The starting design is an 85-residue minibinder that lays a three-stranded sheet against a eukaryotic group 1 truncated hemoglobin, with its first helix beside the target's N-terminus.

Target: MARRTIFDKLGGAGNVRAAVDKFYEKILADPSISHFFSSIDMKKQKAKQFQMMSLVFGGPNEYKGRDMYTAHKHLPLTDAHFDAVAGHFVSTLNELGVEKAVVEEATAVVASTRGQVLGREKPPGAAP

Starting design: MEKEEIEKELDEIEKYLEKNYGLKVNELADPVLFSFRQGGGIYANVIFFIKSKKLSEKEKEEIKEEIRKRLSKFPNIFKVKIVFR

In silico complex, binder last:
Amino acid sequence: MARRTIFDKLGGAGNVRAAVDKFYEKILADPSISHFFSSIDMKKQKAKQFQMMSLVFGGPNEYKGRDMYTAHKHLPLTDAHFDAVAGHFVSTLNELGVEKAVVEEATAVVASTRGQVLGREKPPGAAP
Amino acid sequence: MEKEEIEKELDEIEKYLEKNYGLKVNELADPVLFSFRQGGGIYANVIFFIKSKKLSEKEKEEIKEEIRKRLSKFPNIFKVKIVFR
């Protein structure tokens, strides 16, 4: 019984990579959040984001980075920062022509990470 | 291996929903399983998307309870979210 993942519904690796590129462009153009990325190797960051998006949407599990809590706990992030990033993600999918129902599913996944990203929810076994 | 065991249980949950609530494949989106590596373990979240035009609020609560119960045997699942749409 083959399951259609959000990854497949988004159009697989090619479309997810296009989404990463466009999403990153929006983030870097947004002065409210761009400074969190000012000292980061952009090629490495995009590759990591592609792997993370592939993983969270049910695609290939090649992500070797940390969980959302551990990866963000050192950053002074707020709800406003999260909302800005989530908004750019939604805009990215809409601009790529992703079906509305699929955008809603992908958005729910992103929204479910808020607690971990903002340091409010620690997953089982995460380092303190 | 943990992913395969979780996916197998997700299949059983779909069969349960079809049998007990009459939900068909087109009324269930594939559950999203996502995970991260931390140390030697995998931490996962599961999100179900359930089309719910025919479900009462009581039936929705029954479904949430059953899904969480079935998935509670997997200690690496951090969050189970059920979205009725």
């Amino acid at each position: 019984m083959a399951r259609r993942t959000i990854f497949d519904k988004l159009g697989g690796a090619g479309n997810v990579r296009a989404a990463v590129d466009k999403f990153y462009e929006k983030i870097l153009a947004d002065p409210s959040i761009s400074h969190f990325f000012s000292s980061i190797d952009m090629k490495k960051q995009k590759a990591k984001q592609f792997q993370m998006m592939s993983l969270v949407f049910g695609g290939p599990n090649e992500y070797k980075g940390r969980d959302m809590y551990t990866a963000h706990k050192h950053l002074p992030l707020t709800d406003a920062h999260f909302d800005a990033v989530a908004g750019h993600f939604v805009s990215t999918l809409n601009e790529l022509g992703v079906e509305k129902a699929v955008v809603e599913e992908a958005t729910a996944v992103v929204a479910s990470t808020r607690g971990q990203v903002l340091g409010r929810e620690k997953p089982p076994g995460a380092a303190p | 291996m943990e992913k395969e065991e979780i996916e197998k249980e997700l299949d059983e949950i779909e069969k349960y929903l079809e049998k007990n609530y009459g939900l068909k494949v087109n009324e269930l989106a594939d559950p999203v399983l996502f995970s991260f590596r931390q140390g030697g373990g995998i931490y996962a979240n599961v999100i179900f998307f359930i089309k719910s035009k025919k479900l009462s609020e009581k039936e929705k609560e029954e479904i949430k309870e059953e899904i969480r119960k079935r998935l509670s045997k997997f200690p690496n699942i951090f969050k189970v979210k059920i979205v009725f749409r």

The binder's Val32, Phe34, Phe36 and Ile47 cover a nonpolar patch that includes the target's Val56 and Val109, while the binder's Phe78 rests on a proline-rich loop near the target's C-terminus. Salt bridges link the binder's Asp11 and Glu14 to target Arg3, its Lys79 to target Glu121, and its Arg85 to target Glu105.

All structures and outcomes here come from computation, and none has been measured. Each variant makes changes to the binder that is the running best at the time, and is compared with it.

When K81R is introduced into the starting design, predicted binding is essentially unchanged. The binder's Lys81 only grazes target Ala108, and arginine extends that light touch to Ala111 and Ser112. Keeping the charge at so marginal a position apparently matters little, and the change is not kept.

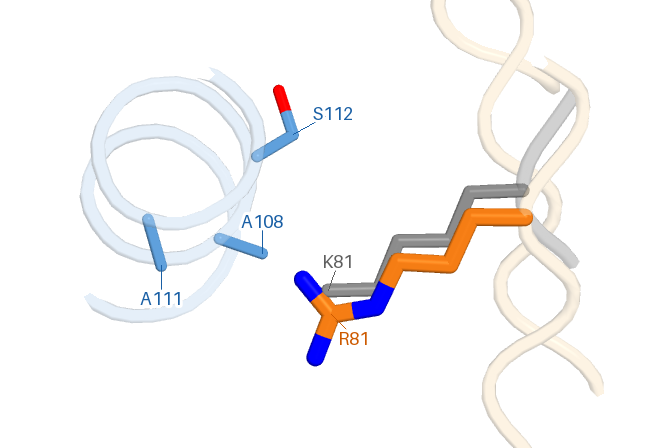
K81R beside target Ala108, Ala111 and Ser112, with the old side chain gray, the new one orange and the target's residues blue. Only one of the repeated predictions is pictured each time, with dashes for its possible hydrogen bonds; the description keeps to bonds found in a majority of the models.

Predicted binding after Q38M+F49Y is weaker, and no reliable pose emerges. In the starting design, Gln38 skims target Asp67 and Thr70, while Phe49 lies against target Glu105 and Ala108. Tyrosine's hydroxyl may be awkward there, but methionine could equally be the cause. Both changes are dropped.

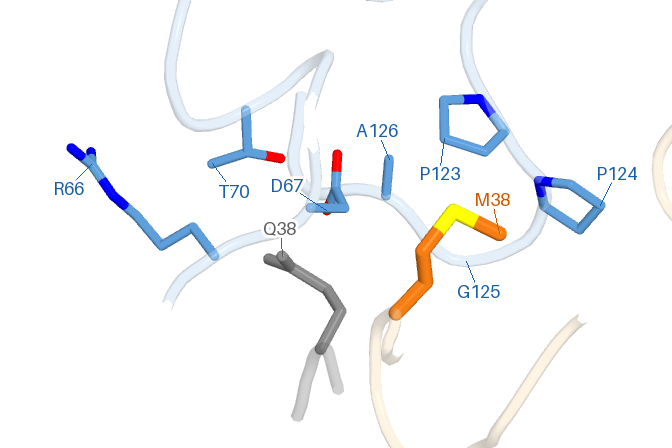
Q38M, shown with target residues including Asp67, Thr70 and Gly125.

The likely effect of F49E alone is that binding gets weaker, again without a dependable pose. Glutamate removes the ring that covers target Ala108 and would put a negative charge near target Glu105. Lost packing and repulsion are both plausible causes, and Phe49 stays.

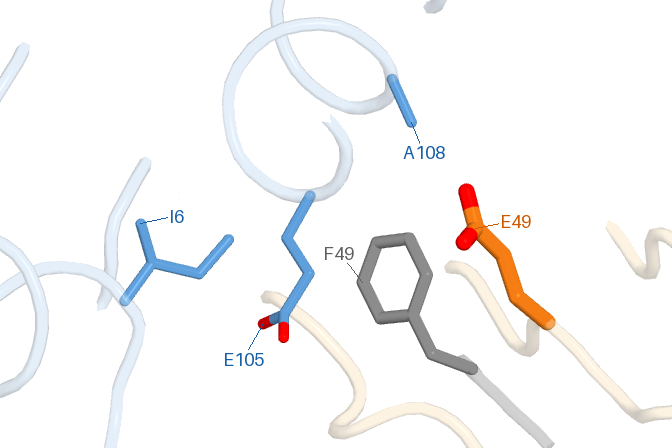
F49E with target Ile6, Glu105 and Ala108.

Modelled binding after F36L+Q38V+K79Y remains comparable. Leu36 meets target Met52 in place of Val56, Asp67 and Met68, and Val38 settles against target Pro123. Tyr79 leans on target Ser112, giving up lysine's hydrogen bond to that backbone and its salt bridge to Glu121. The binder's Arg37 also no longer sits near the like charge of target Lys64. Gains and losses may cancel, and the starting design remains the running best.

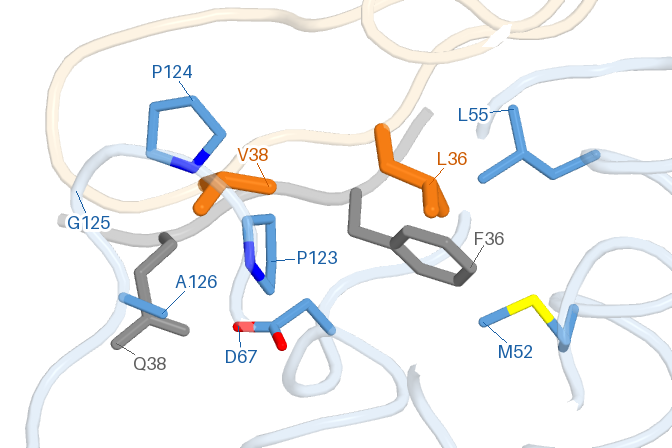
Q38V and F36L near target Met52, Leu55, Asp67 and Pro123.

S35D+F78R+K79F is predicted to render the binder less potent at binding the target, and its placement becomes uncertain. The original Ser35 brushes target Leu55, and Phe78 rests on target Gln116, Pro123 and Pro124. Since a variant with an aromatic residue at 79 is tolerated, the new charges at 35 and 78 are the likelier suspects. Nothing is carried forward.

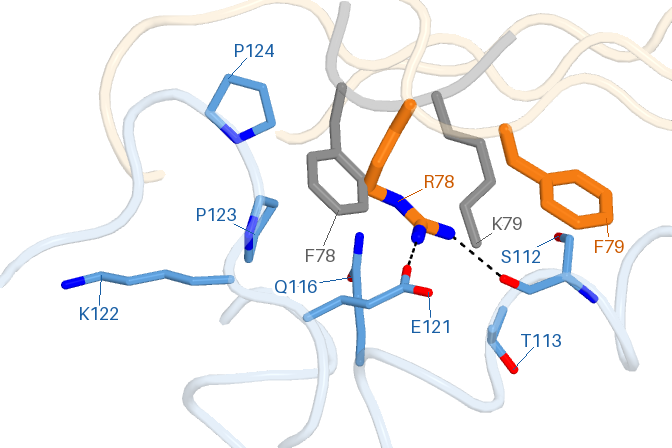
F78R and K79F with target Ser112, Gln116, Glu121, Pro123 and Pro124.

When D30I+F34Y+F78W is introduced, predicted binding improves and the pose shifts. Ile30 forms a backbone hydrogen bond with target Arg3, replacing aspartate's bond to Arg4. Position 34 trades packing on target Val56 and Val109 for Leu55 and Gly58, and bonds backbone to backbone with Val56. Trp78 adds target Lys122 to its contacts, and its broad ring plausibly suits the neighboring prolines.

Elsewhere, the binder's Lys3 gains hydrogen bonds to the backbone of target Gly58 and Gly59, while its Asp11 loses the salt bridge to target Arg3. With so much moving, no single change can take the credit. This variant becomes the running best.

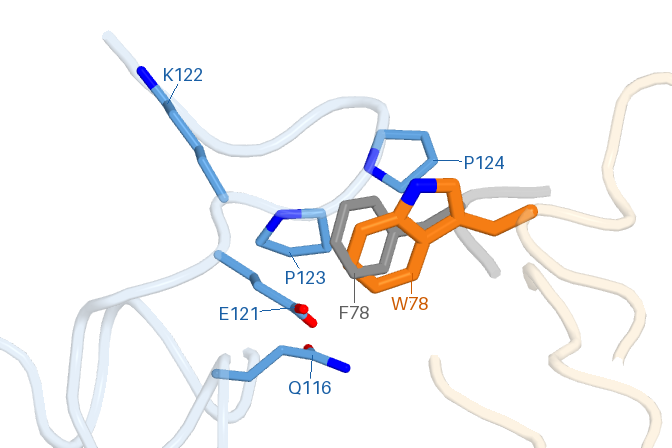
F78W beside target Gln116 and the stretch from Glu121 to Pro124.

Computed binding after A29S+L33G+N45F is stronger. Ser29 hydrogen-bonds to target Glu105, which alanine could only lie against. Gly33 gives up most of leucine's contact with target Val56, Val109 and Thr113, while Phe45 presses on target Ser112, where asparagine merely grazed Gln116. Shrinking one side chain while enlarging another may seat the sheet better, even though the binder's Trp78 loses target Lys122 and Pro123. All three changes are kept.

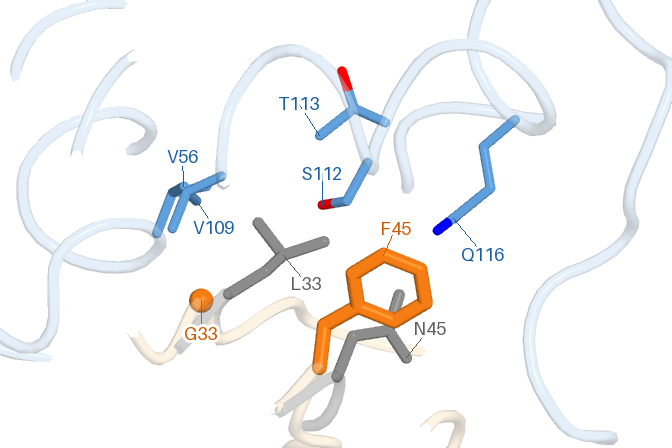
L33G and N45F facing target Val56, Val109, Ser112, Thr113 and Gln116.

The likely effect of K3E+R37K+R85M is that binding gets much weaker, with no trustworthy pose. In the running best, Lys3 donates hydrogen bonds to the backbone of target Gly58 and Gly59, which a glutamate side chain cannot do. Arg37 and Arg85 hardly reach the target, so the charge reversal is the natural suspect, though it is not isolated. The running best stands.

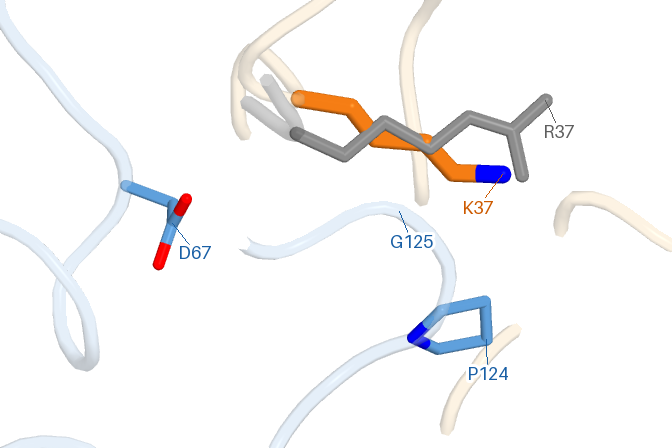
R37K near target Asp67, Pro124 and Gly125.

Predicted binding after S29T+F36Y+F45W deteriorates sharply. Thr29 touches target Glu105 without serine's hydrogen bond, and Tyr36 is as loosely engaged as the phenylalanine it replaces. Trp45 reaches target Val109 and Thr113 and hydrogen-bonds to Ser112, yet the binder's Glu14 loses its packing against target Arg3. The contacts do not clearly account for so large a drop, and the changes are discarded.

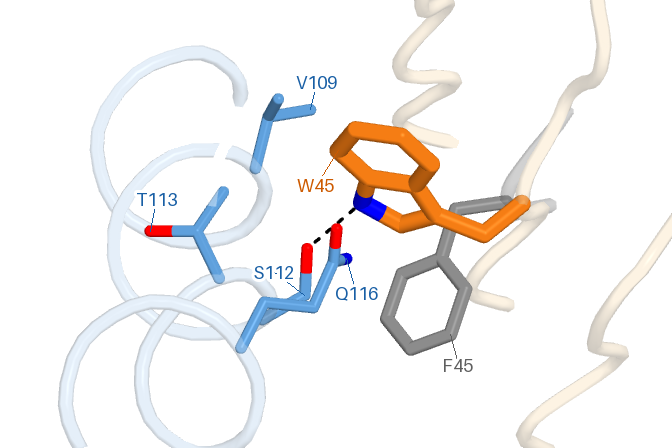
F45W with target Val109, Ser112, Thr113 and Gln116.

R85K is expected to make the binder less potent at binding the target. Either side chain only skirts target Glu104, and the binder's Phe36 even gains contact with target Tyr63, Arg66 and Asp67. These contacts leave the loss unexplained. Arg85 is retained.

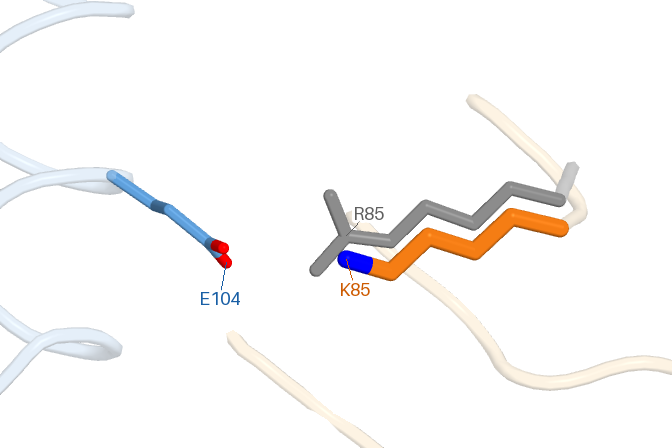
R85K next to target Glu104.

When F36P is introduced into the running best, modelled binding is improved. Phe36 makes only glancing contact in this pose, whereas proline nestles among target Met52, Leu55, Tyr63 and Asp67. The binder's Tyr43 exchanges a hydrogen bond to target Gln116 for one to the backbone of Pro124, and its Trp78 regains target Pro123. This single change earns the credit, probably because a compact, rigid ring fits the site more closely. It is carried forward.

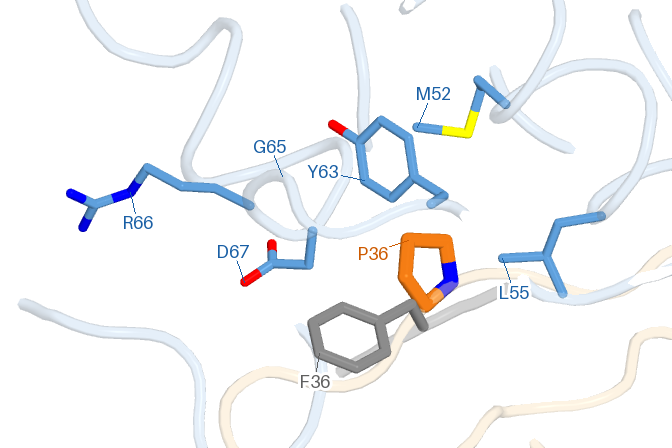
F36P among target Met52, Leu55, Tyr63 and Asp67.

Predicted binding after S35H+I42F is stronger. His35 preserves serine's hydrogen bond to target Gln116, adds one to Ser112, and lies against Ser112 and Thr113. A ring that can both donate and accept hydrogen bonds suits this polar helix face. Phe42 has less contact with target Leu55 than isoleucine had, so histidine is the more plausible contributor, although the two are not separated. The pair joins the running best.

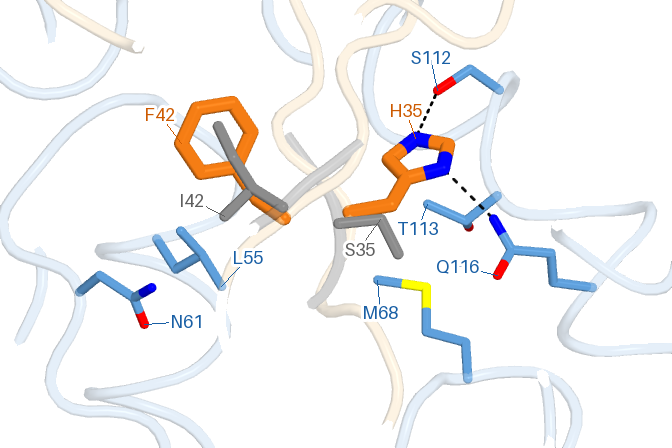
S35H and I42F with target Leu55, Ser112, Thr113 and Gln116.

The likely effect of G33L+Y34F+W78R is that binding gets far weaker, and the binder can no longer be placed with confidence. Restored Leu33 might now crowd target Val56 and Val109. Phe34 removes the hydroxyl from a ring lying on target Leu55, Val56 and Gly58, and Arg78 takes the aromatic surface away from the target's prolines. Arginine at 78 has now appeared in two weaker variants, though never alone. None of these changes is kept.

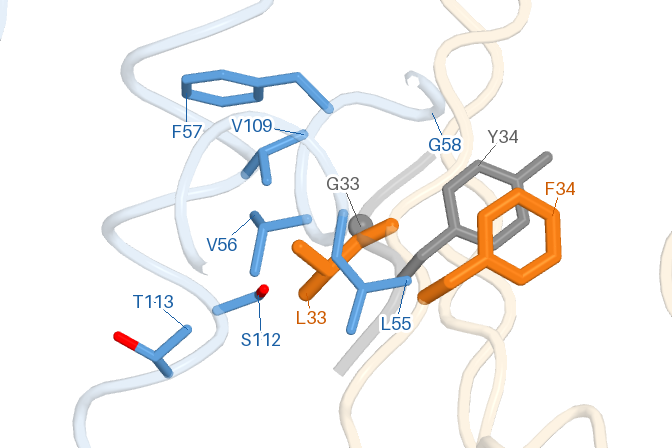
Y34F and G33L near target Leu55, Val56, Gly58 and Val109.

Computed binding after K3L+D11R+P36R deteriorates greatly. Leu3 cannot make lysine's hydrogen bond to target Gly58. Arg11 bonds to the backbone of target Met1 but brings positive charge against target Arg3. Arg36 leaves proline's snug site, bonding to the backbone of target Tyr63 and Gly65 close to positive Lys64, and the binder's His35 loses target Ser112. Repulsion and lost fit probably outweigh the new bonds, and the variant is set aside.

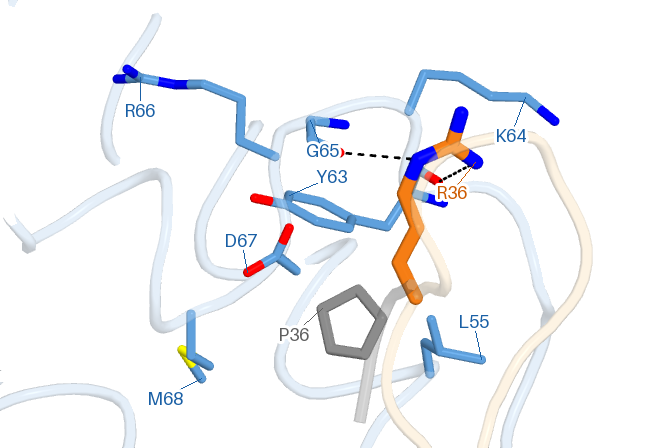
P36R with target Leu55 and the stretch from Tyr63 to Met68.

P31A+H35Q+F45L is predicted to leave the binder far less potent at binding the target. Ala31 still touches target Glu105, as proline does. Gln35 keeps the hydrogen bond to target Gln116 but loses Ser112 and Thr113, and Leu45 scarcely reaches Ser112. Uncovering this helix face is a plausible cause, though losing proline's rigidity may also matter. The running best is unchanged.

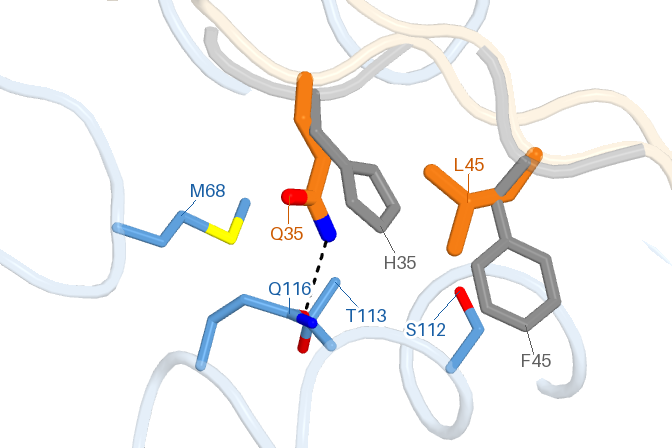
H35Q and F45L facing target Met68, Ser112, Thr113 and Gln116.

When D11E is introduced, predicted binding is essentially unchanged. Both acids lie against target Ala2 and Arg3, so the extra methylene seems to add nothing. Asp11 stays.

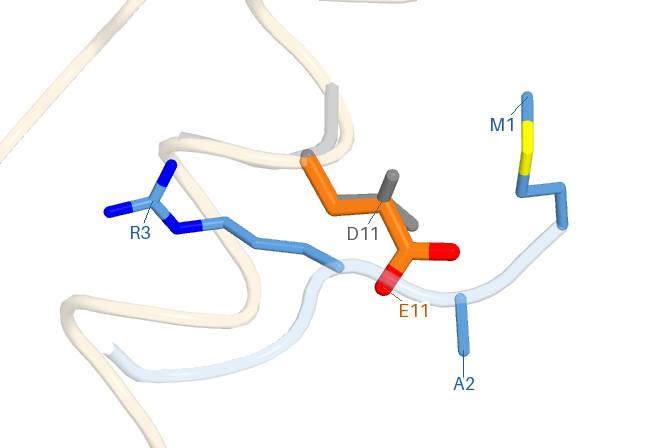
D11E beside target Met1, Ala2 and Arg3.

The overall best design carries A29S+D30I+L33G+F34Y+S35H+F36P+I42F+N45F+F78W. Its predicted binding is far stronger than that of the starting design, and its interface is modelled with confidence.

Final design: MEKEEIEKELDEIEKYLEKNYGLKVNELSIPVGYHPRQGGGFYAFVIFFIKSKKLSEKEKEEIKEEIRKRLSKFPNIWKVKIVFR

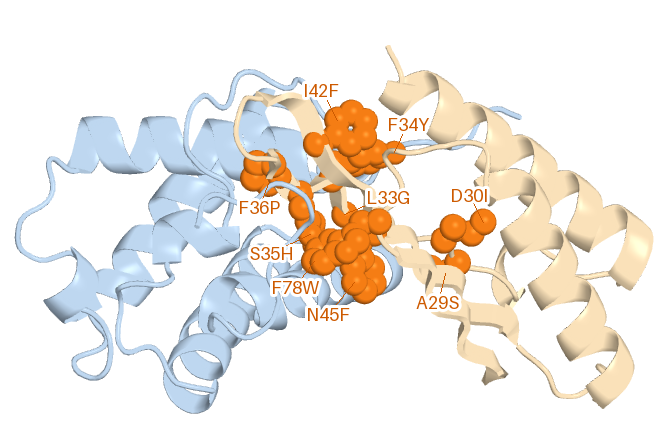
The whole final complex, with the target pale blue, the binder pale orange and the side chains that differ from the start as orange spheres.

The predictions favor a binder whose first strand fits the target closely: glycine at 33, tyrosine at 34 against target Leu55, Val56 and Gly58, histidine at 35 bonding to target Ser112 and Gln116, and proline at 36 among target Met52, Leu55 and Tyr63. Of these, only proline's benefit is isolated. Aromatic rings support that strand, with the binder's Phe45 on target Ser112, Phe49 on target Ala108 and Trp78 on target Pro123 and Pro124.

Around the edges, the predictions favor complementary polar groups: the binder's Lys3 toward the backbone of target Gly58, Glu7 and Glu14 toward target Arg3, and Ser29 toward target Glu105. Either acid serves at binder position 11. They disfavor glutamate at 49 and, for unclear reasons, lysine at 85. On the less certain evidence of combined changes, they also argue against removing the binder's Lys3, placing arginine at 11, 36 or 78, or replacing the rings at 35 and 45 with glutamine and leucine.